# Reading a minibinder interface on guanylate kinase

The target is guanylate kinase from Trichodesmium erythraeum: MQTGKLIVLTGPSGVGKGTLLSCLLHRHPGLAFSVSVTTRSPRPGEVEGKSYFFVDHDQFREMIESEELLEWAEYAGNFYGTPRVPVIENIEQGRSMILEIELQGARQIQRTFPDALRIFILPPSMAELEERLWGRGQDSEEAITKRLQRATEELEAATEFDIQLVNDSIEDTLQNLDKILFHFRE

The starting design is a 70-residue minibinder: REPDYDGYLQEIREIAYPYAEAGATMGVLMLYVWNFAEDNGLDFTEDEMDEFEARASAMFIAFQEEVARQ

Co-folded model of the target and the binder:
């Protein structure tokens, strides 16, 4: 029986994670996304179990303590996390899943799901990332400097990941991912 | 003195729509909202961020419904 893979995508803002994601789904239409758990109240049009799994703060804390989350983080005053059971069920049924998450969540996955394929997306160069950040033209020098420092710190974490994917080599990396996906089906 | 939510969402729409076509969930799509606010130095109050996210949520739901009809 072949199991699926949990694929984790991380990388600095603006680096092209969306292009990789679009290409992966085109080549592998059986890939799925995880539905997150959140403490935020539902907004109009959001559907329980489809948009998010909505819980209160006490329930979220209990999920953390019971190890029911693969990773979690706080965004804009609310908590968000990846529920373990739906991910494991898909993987055991042979369906691979994608998590696009920030660096700290990806580090949690290293402990909570060590068999995940963790991919760090790199810019073609630091110079090109820097040029993109300055090219917006609307930000103060202080704001851009902080974003460059943050991006530099995130790029230093790239070696913690299984694959470092450079944006300019998307096709070559997609070909390598195809080989990896076949090999993990030992 | 309300933030220019519509202007910000127009920029996010162009980035986020291809991900919605690829089947990205609300959680993935909302990352672009948070990254946009951080990258552009938007110092929103808690209420302003909640309003920005609510408008983005509505936009993303419309994307997902459009994709499902194809």
């Amino acid at each position: 029986m072949q199991t699926g893979k949990l694929i984790v995508l991380t990388g600095p803002s603006g680096v092209g994670k969306g292009t990789l994601l679009s290409c992966l789904l085109h080549r592998h239409p059986g890939l799925a996304f995880s539905v997150s758990v959140t403490t935020r109240s539902p907004r109009p049009g959001e559907v329980e179990g489809k948009s998010y799994f909505f819980v209160d703060h006490d329930q979220f804390r209990e999920m953390i303590e019971s190890e029911e989350l693969l990773e979690w983080a706080e965004y804009a005053g609310n908590f968000y996390g990846t529920p373990r059971v739906p991910v494991i069920e898909n993987i055991e049924q042979g369906r691979s899943m994608i998590l696009e998450i920030e660096l700290q969540g990806a580090r949690q996955i290293q402990r909570t799901f060590p068999d995940a394929l963790r991919i760090f997306i790199l810019p073609p160069s630091m110079a090109e990332l820097e040029e993109r950040l300055w090219g917006r033209g609307q930000d103060s020098e202080e704001a851009i400097t902080k974003r460059l420092q943050r991006a530099t710190e995130e790029l230093e974490a790239a070696t913690e990941f299984d694959i470092q994917l450079v944006n300019d080599s998307i096709e070559d990396t997609l070909q390598n991912l195809d080989k990896i996906l076949f090999h993990f089906r030992e | 003195r309300e933030p220019d939510y519509d202007g910000y969402l127009q920029e996010i729409r162009e980035i986020a729509y291809p991900y919605a076509e690829a089947g990205a969930t609300m959680g993935v799509l909302m990352l672009y909202v948070w990254n946009f606010a951080e990258d552009n130095g938007l110092d929103f109050t808690e209420d302003e961020m909640d309003e920005f996210e609510a408008r983005a949520s509505a936009m993303f739901i419309a994307f997902q419904e459009e994709v499902a009809r194809q």

Three binder helices meet the site. Helix 1 and the following loop lie against the target's G18, L21, L25 and the stretch from F33 to V35. Helix 2 reaches target residues that include Y52, Y75, E100 and R150, while helix 3 runs along the target loop from R43 to E46.

All structures and outcomes here come from a computational model, so they are plausible predictions that no measurement has checked. Each candidate alters the binder and is compared with the running best, initially the starting design.

## 1. E53Y

What happens when tyrosine replaces a glutamate in helix 3? E53Y is predicted to weaken binding greatly. The binder's E53 forms a salt bridge with the target's R43, and neutral tyrosine cannot supply that charge. The model finds no reliable placement for this candidate, so the lost pairing is only an inferred cause.

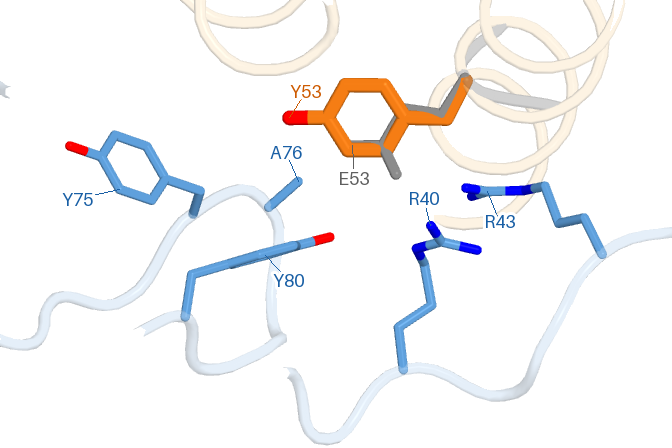
E53Y laid onto the earlier design's pose near target R43, Y75 and Y80, with the old side chain gray, the new one orange and target residues blue. Dashes in these pictures mark polar contacts in a single prediction; the description keeps to bonds found in a majority of the models.

## 2. E38D

Does it matter if an acid in helix 2 is shortened? With E38D, predicted binding is essentially unchanged. The binder's glutamate pairs with the target's R150, whereas aspartate only grazes target S13 and R147. That salt bridge appears dispensable, and the starting design remains the running best.

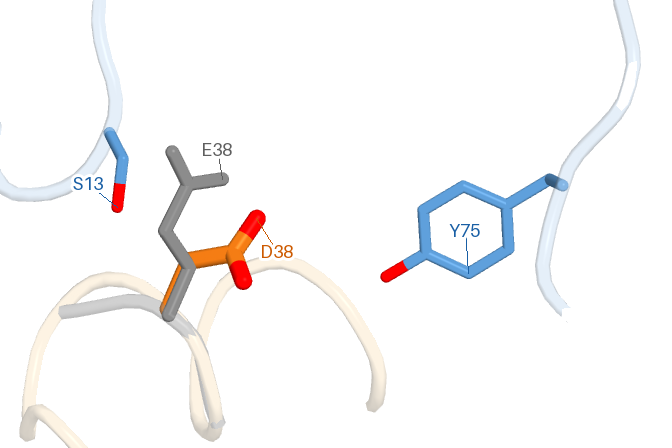
E38D near target S13 and Y75, with the old binder laid onto the new pose.

## 3. E53M

How does methionine fare at position 53? E53M comes out far behind in the prediction. Methionine is flexible and closer to glutamate in shape than tyrosine is, but it too lacks a charge to pair with the target's R43. Again no dependable pose emerges, which suggests that the missing acid matters more than the replacement's shape.

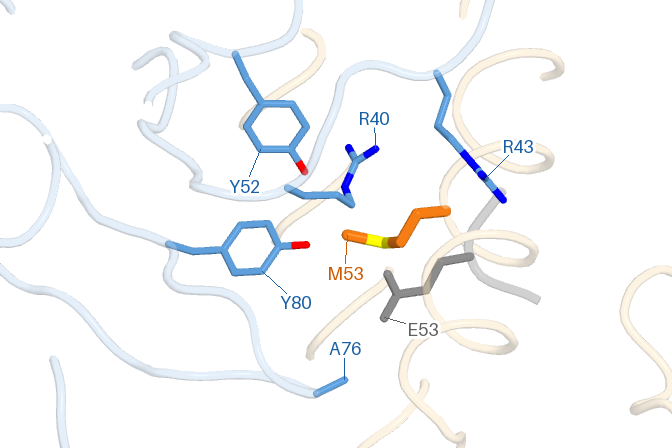
E53M with target R40, R43, Y52, A76 and Y80.

## 4. W34F

What does a smaller aromatic ring do in helix 2? W34F is predicted to strengthen binding and becomes the running best. Both tryptophan and phenylalanine rest against the target's Y75 and Y80, a natural setting for a flat ring. The smaller one may fit more comfortably, but the unchanged partners leave the gain unexplained.

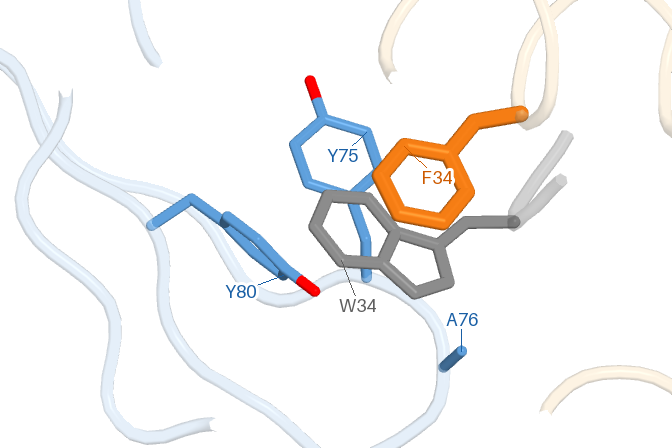
W34F beside target Y75, A76 and Y80.

## 5. M26K

Can lysine stand in for methionine at the start of helix 2? With M26K the modelled interface deteriorates sharply, and the change is dropped. The binder's M26 nestles against the target's S51 and Y52, while the lysine candidate has no trustworthy pose. Both side chains are long, but lysine ends in a charge that is costly to shield from water, a likely problem in this snug spot.

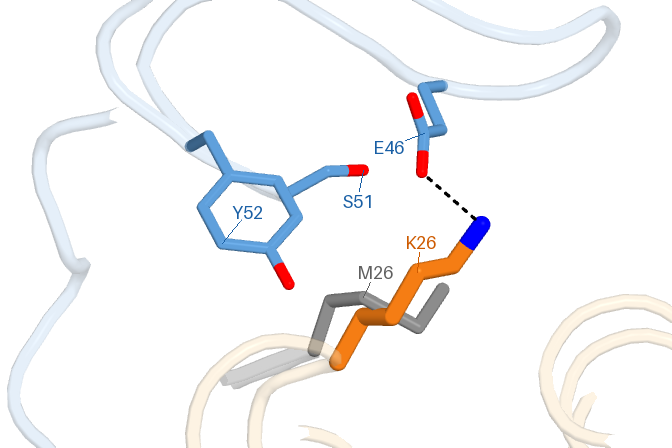
M26K with target E46, S51 and Y52.

## 6. D43N/A54L

What follows from neutralizing a loop aspartate and enlarging an alanine in helix 3? D43N/A54L is disfavored by the calculation and is set aside. Binder position 43 has no lasting contact with the target in either form, and position 54 leans on the target's R43 as alanine or leucine. Leucine might crowd that arginine, but neither change is tested alone, so neither can be blamed.

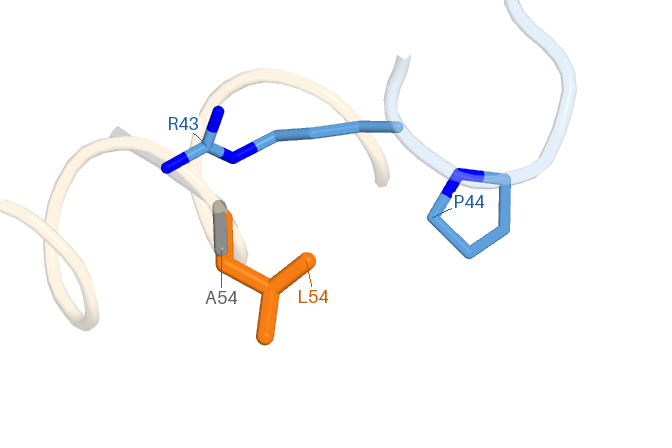
A54L next to target R43 and P44.

## 7. P18T

What if threonine replaces a proline in helix 1? Predicted binding is greatly improved by P18T, which joins W34F in the running best. Either residue sits against the target's H26. Elsewhere, binder E11 gains a salt bridge to target R136, binder D39 settles against target G14, and binder E38 loses an unfavorable closeness to target E102. The binder also gives up packing of its L31 on target Y75 and its F34 on target Y80.

Proline lacks a backbone amide hydrogen and constrains a helix, so replacing it may let the binder seat itself differently. That would fit effects so far from the changed residue.

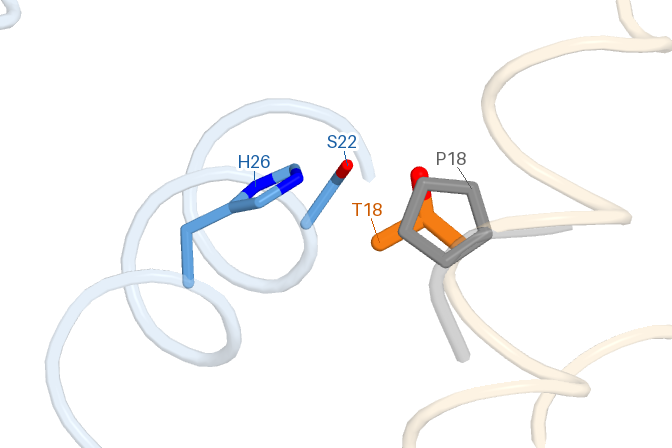
P18T beside target S22 and H26.

## 8. E38D

Does aspartate at position 38 behave differently in this new setting? E38D comes out about level in the prediction and is not kept. The binder's E38 now bridges to target R147 and R150. Aspartate retains the R147 salt bridge and makes hydrogen bonds to that residue and to target S13, which may offset losing R150.

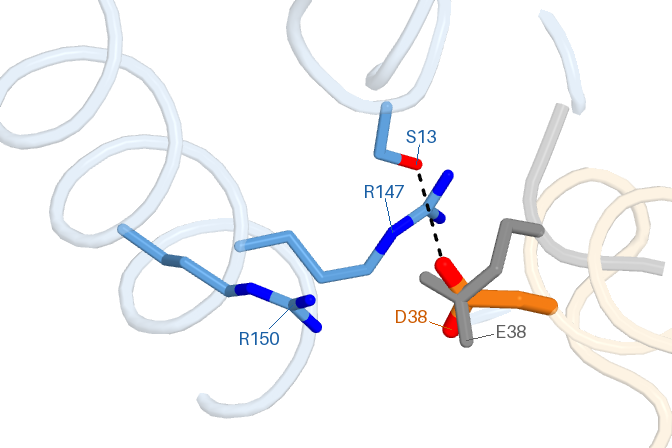
E38D among target S13, R147 and R150.

## 9. N35S

What about trimming an asparagine in helix 2 to serine? N35S comes out behind in the prediction, so asparagine stays. The binder's N35 only brushes target S13, K17 and E100, and serine only brushes target E102. The longer amide may fill this polar space better, though such faint contacts do not really account for the loss.

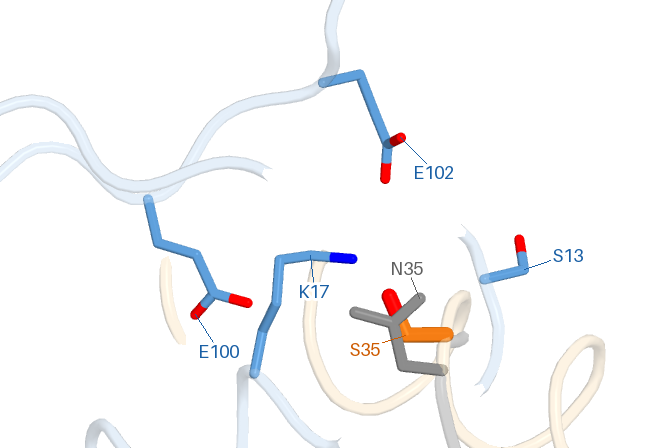
N35S with target S13, K17, E100 and E102.

## 10. F34R/A68E

How do an arginine in helix 2 and a glutamate late in helix 3 perform together? F34R/A68E is favored by the calculation, and both changes enter the running best. The binder's R34 lies against target Y75 as phenylalanine did; arginine's flat, charged tip is well suited to an aromatic face. Binder A68 had no stable partner, whereas E68 forms a salt bridge with target K50.

Meanwhile, the binder's E11 loses its bridge to target R136, its D39 leaves target G14, and its D43 escapes the like charge of target D139. The gain belongs to the pair, since neither change is isolated.

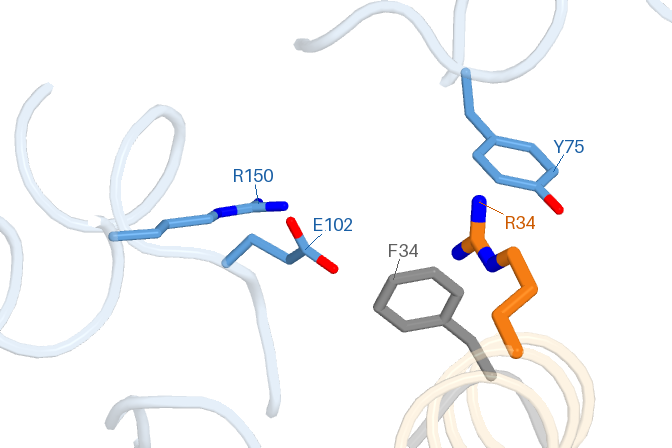
F34R with target Y75, E102 and R150.

## 11. Q64F

What does an aromatic ring do in place of glutamine in helix 3? Q64F is predicted to weaken binding and is not retained. Both residues make only glancing contact with the target's K50, so the ring may be left exposed where a polar side chain is more at home. Added packing of binder T25 against target F33 and S34 does not rescue the candidate.

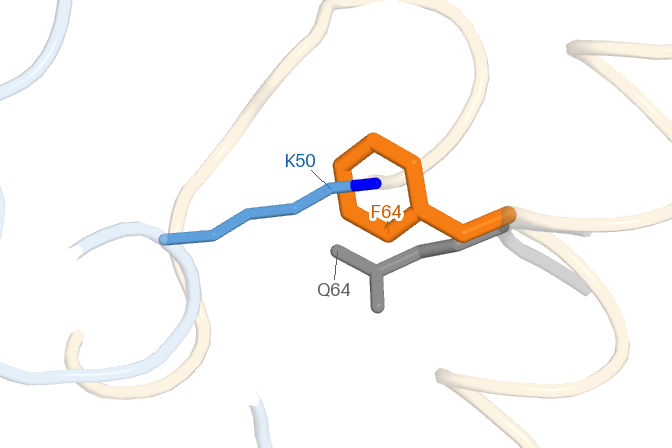
Q64F near target K50.

## 12. E38D

With R34 and E68 in place, does the length of the acid at position 38 matter? The calculation has no real preference between E38D and the running best, which stands. Here the binder's E38 rests against target R147 and shares a backbone hydrogen bond with it. Aspartate keeps the bond without the packing, while binder R34 gains a hydrogen bond to target Y80. Either acid seems to serve.

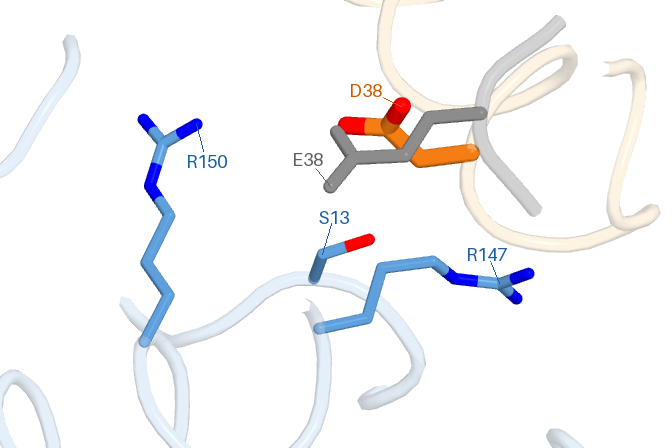
E38D alongside target S13, R147 and R150.

## 13. E53R

What happens when the charge at position 53 is reversed? Predicted binding is reduced by E53R, and glutamate stays. The binder's E53 has a salt bridge to target R43 and a hydrogen bond to target Y75; arginine instead puts positive charge beside R43. Binder D50 also loses its bridge to that arginine, although binder R34 gains one to target E102. Tyrosine, methionine and arginine all remove the negative charge, the simplest explanation for their shared direction.

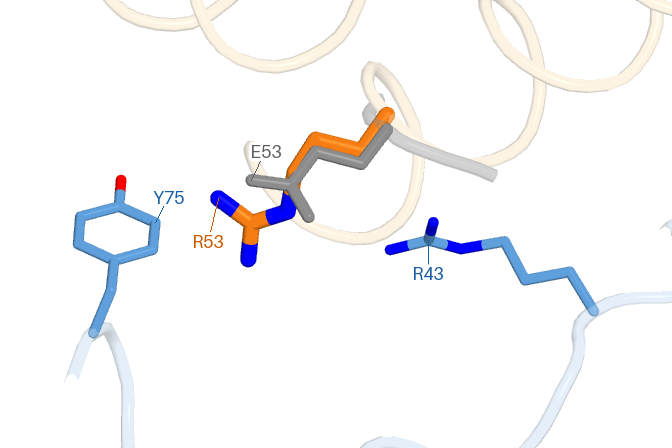
E53R facing target R43 and Y75.

## 14. T25I

Can isoleucine replace threonine in the loop between helices 1 and 2? T25I is strongly disfavored by the calculation and is discarded. The binder's T25 hydrogen-bonds to the backbone of target S34 and nestles against target V35. Isoleucine is similarly branched and presses against target F33 and S34, but it has no hydroxyl and the bond disappears.

The binder shifts, bringing its A54 against target R43 while its L31 loses target E102 and its D39 loses a hydrogen bond to target S13. The small polar threonine probably helps hold the whole binder in register.

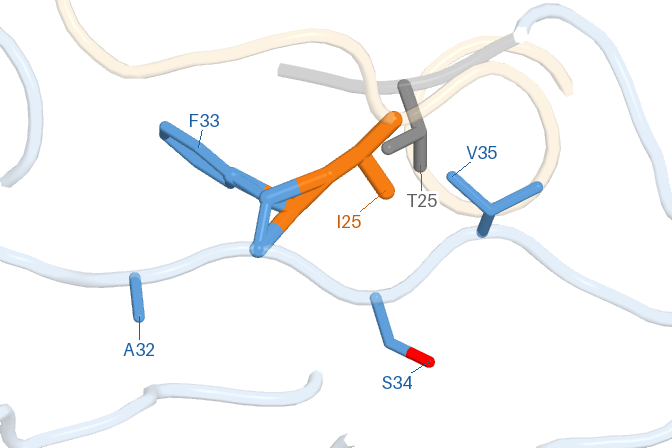
T25I against target A32, F33, S34 and V35.

## 15. L31R

What comes of exchanging a leucine in helix 2 for arginine? L31R leaves predicted binding about the same, and leucine is kept. The binder's L31 lies against target E100 and E102. Arginine might seem a natural partner for those acids, yet it forms no salt bridge, instead bonding to the E100 backbone and packing against E100 and I101. Binder E11 regains target R136 and binder T25 packs against target S34, without a net benefit.

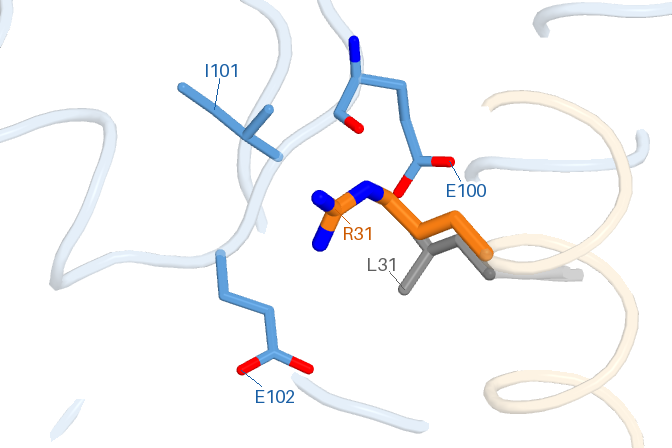
L31R with target E100, I101 and E102.

## 16. E14P

What does introducing a proline into helix 1 do? E14P has no appreciable effect on predicted binding and is not carried forward. Neither residue keeps a contact with the target, which may explain the tolerance despite proline's tendency to disrupt helices. Binder E11 again bridges to target R136 and binder R34 bonds to target Y80, but these additions bring no clear advantage.

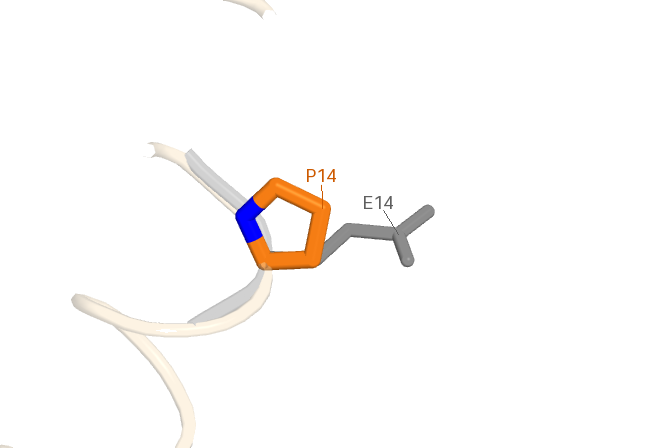
E14P, with no target residue close enough to be drawn.

## What this target wants

The best design overall is the candidate from step 10, differing from the start by P18T/W34R/A68E: REPDYDGYLQEIREIAYTYAEAGATMGVLMLYVRNFAEDNGLDFTEDEMDEFEARASAMFIAFQEEVERQ

It comes out far ahead of the starting design in the prediction, and its interface is modelled with confidence.

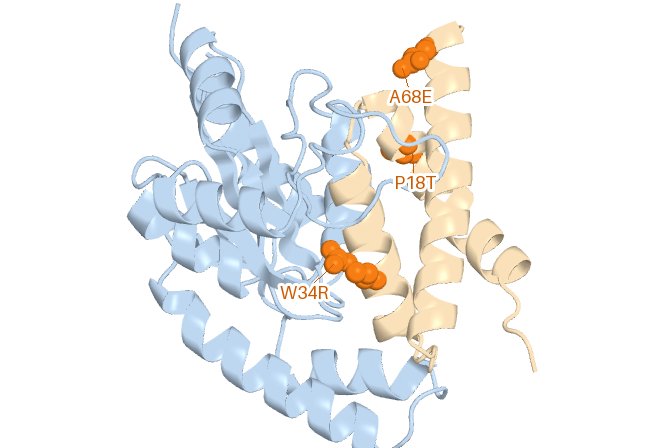
The whole final complex, with the target pale blue, the binder pale orange and side chains that differ from the start as orange spheres.

The predictions favor keeping an acid at binder position 53, working with binder D50 around target R43. They also favor threonine at 25 for its bond to the target's S34 backbone, and uncharged methionine at 26 against target S51 and Y52. Threonine in place of proline at 18, beside target H26, gives the largest predicted gain.

At binder position 34, against target Y75, phenylalanine is preferred to tryptophan, and arginine is favored when accompanied by E68, which reaches target K50. The binder's Y19, A22, A24, V28 and I61 provide further packing, and its D39 pairs with target R136 and R147, though none of these is varied. Binder positions 14, 31 and 38 tolerate the substitutions tried.

The calculations argue against removing the charge at 53, placing lysine at 26 or losing the hydroxyl at 25, and less strongly against N35S, Q64F and the pair D43N/A54L. On this target, an added contact alone is no assurance of better predicted binding.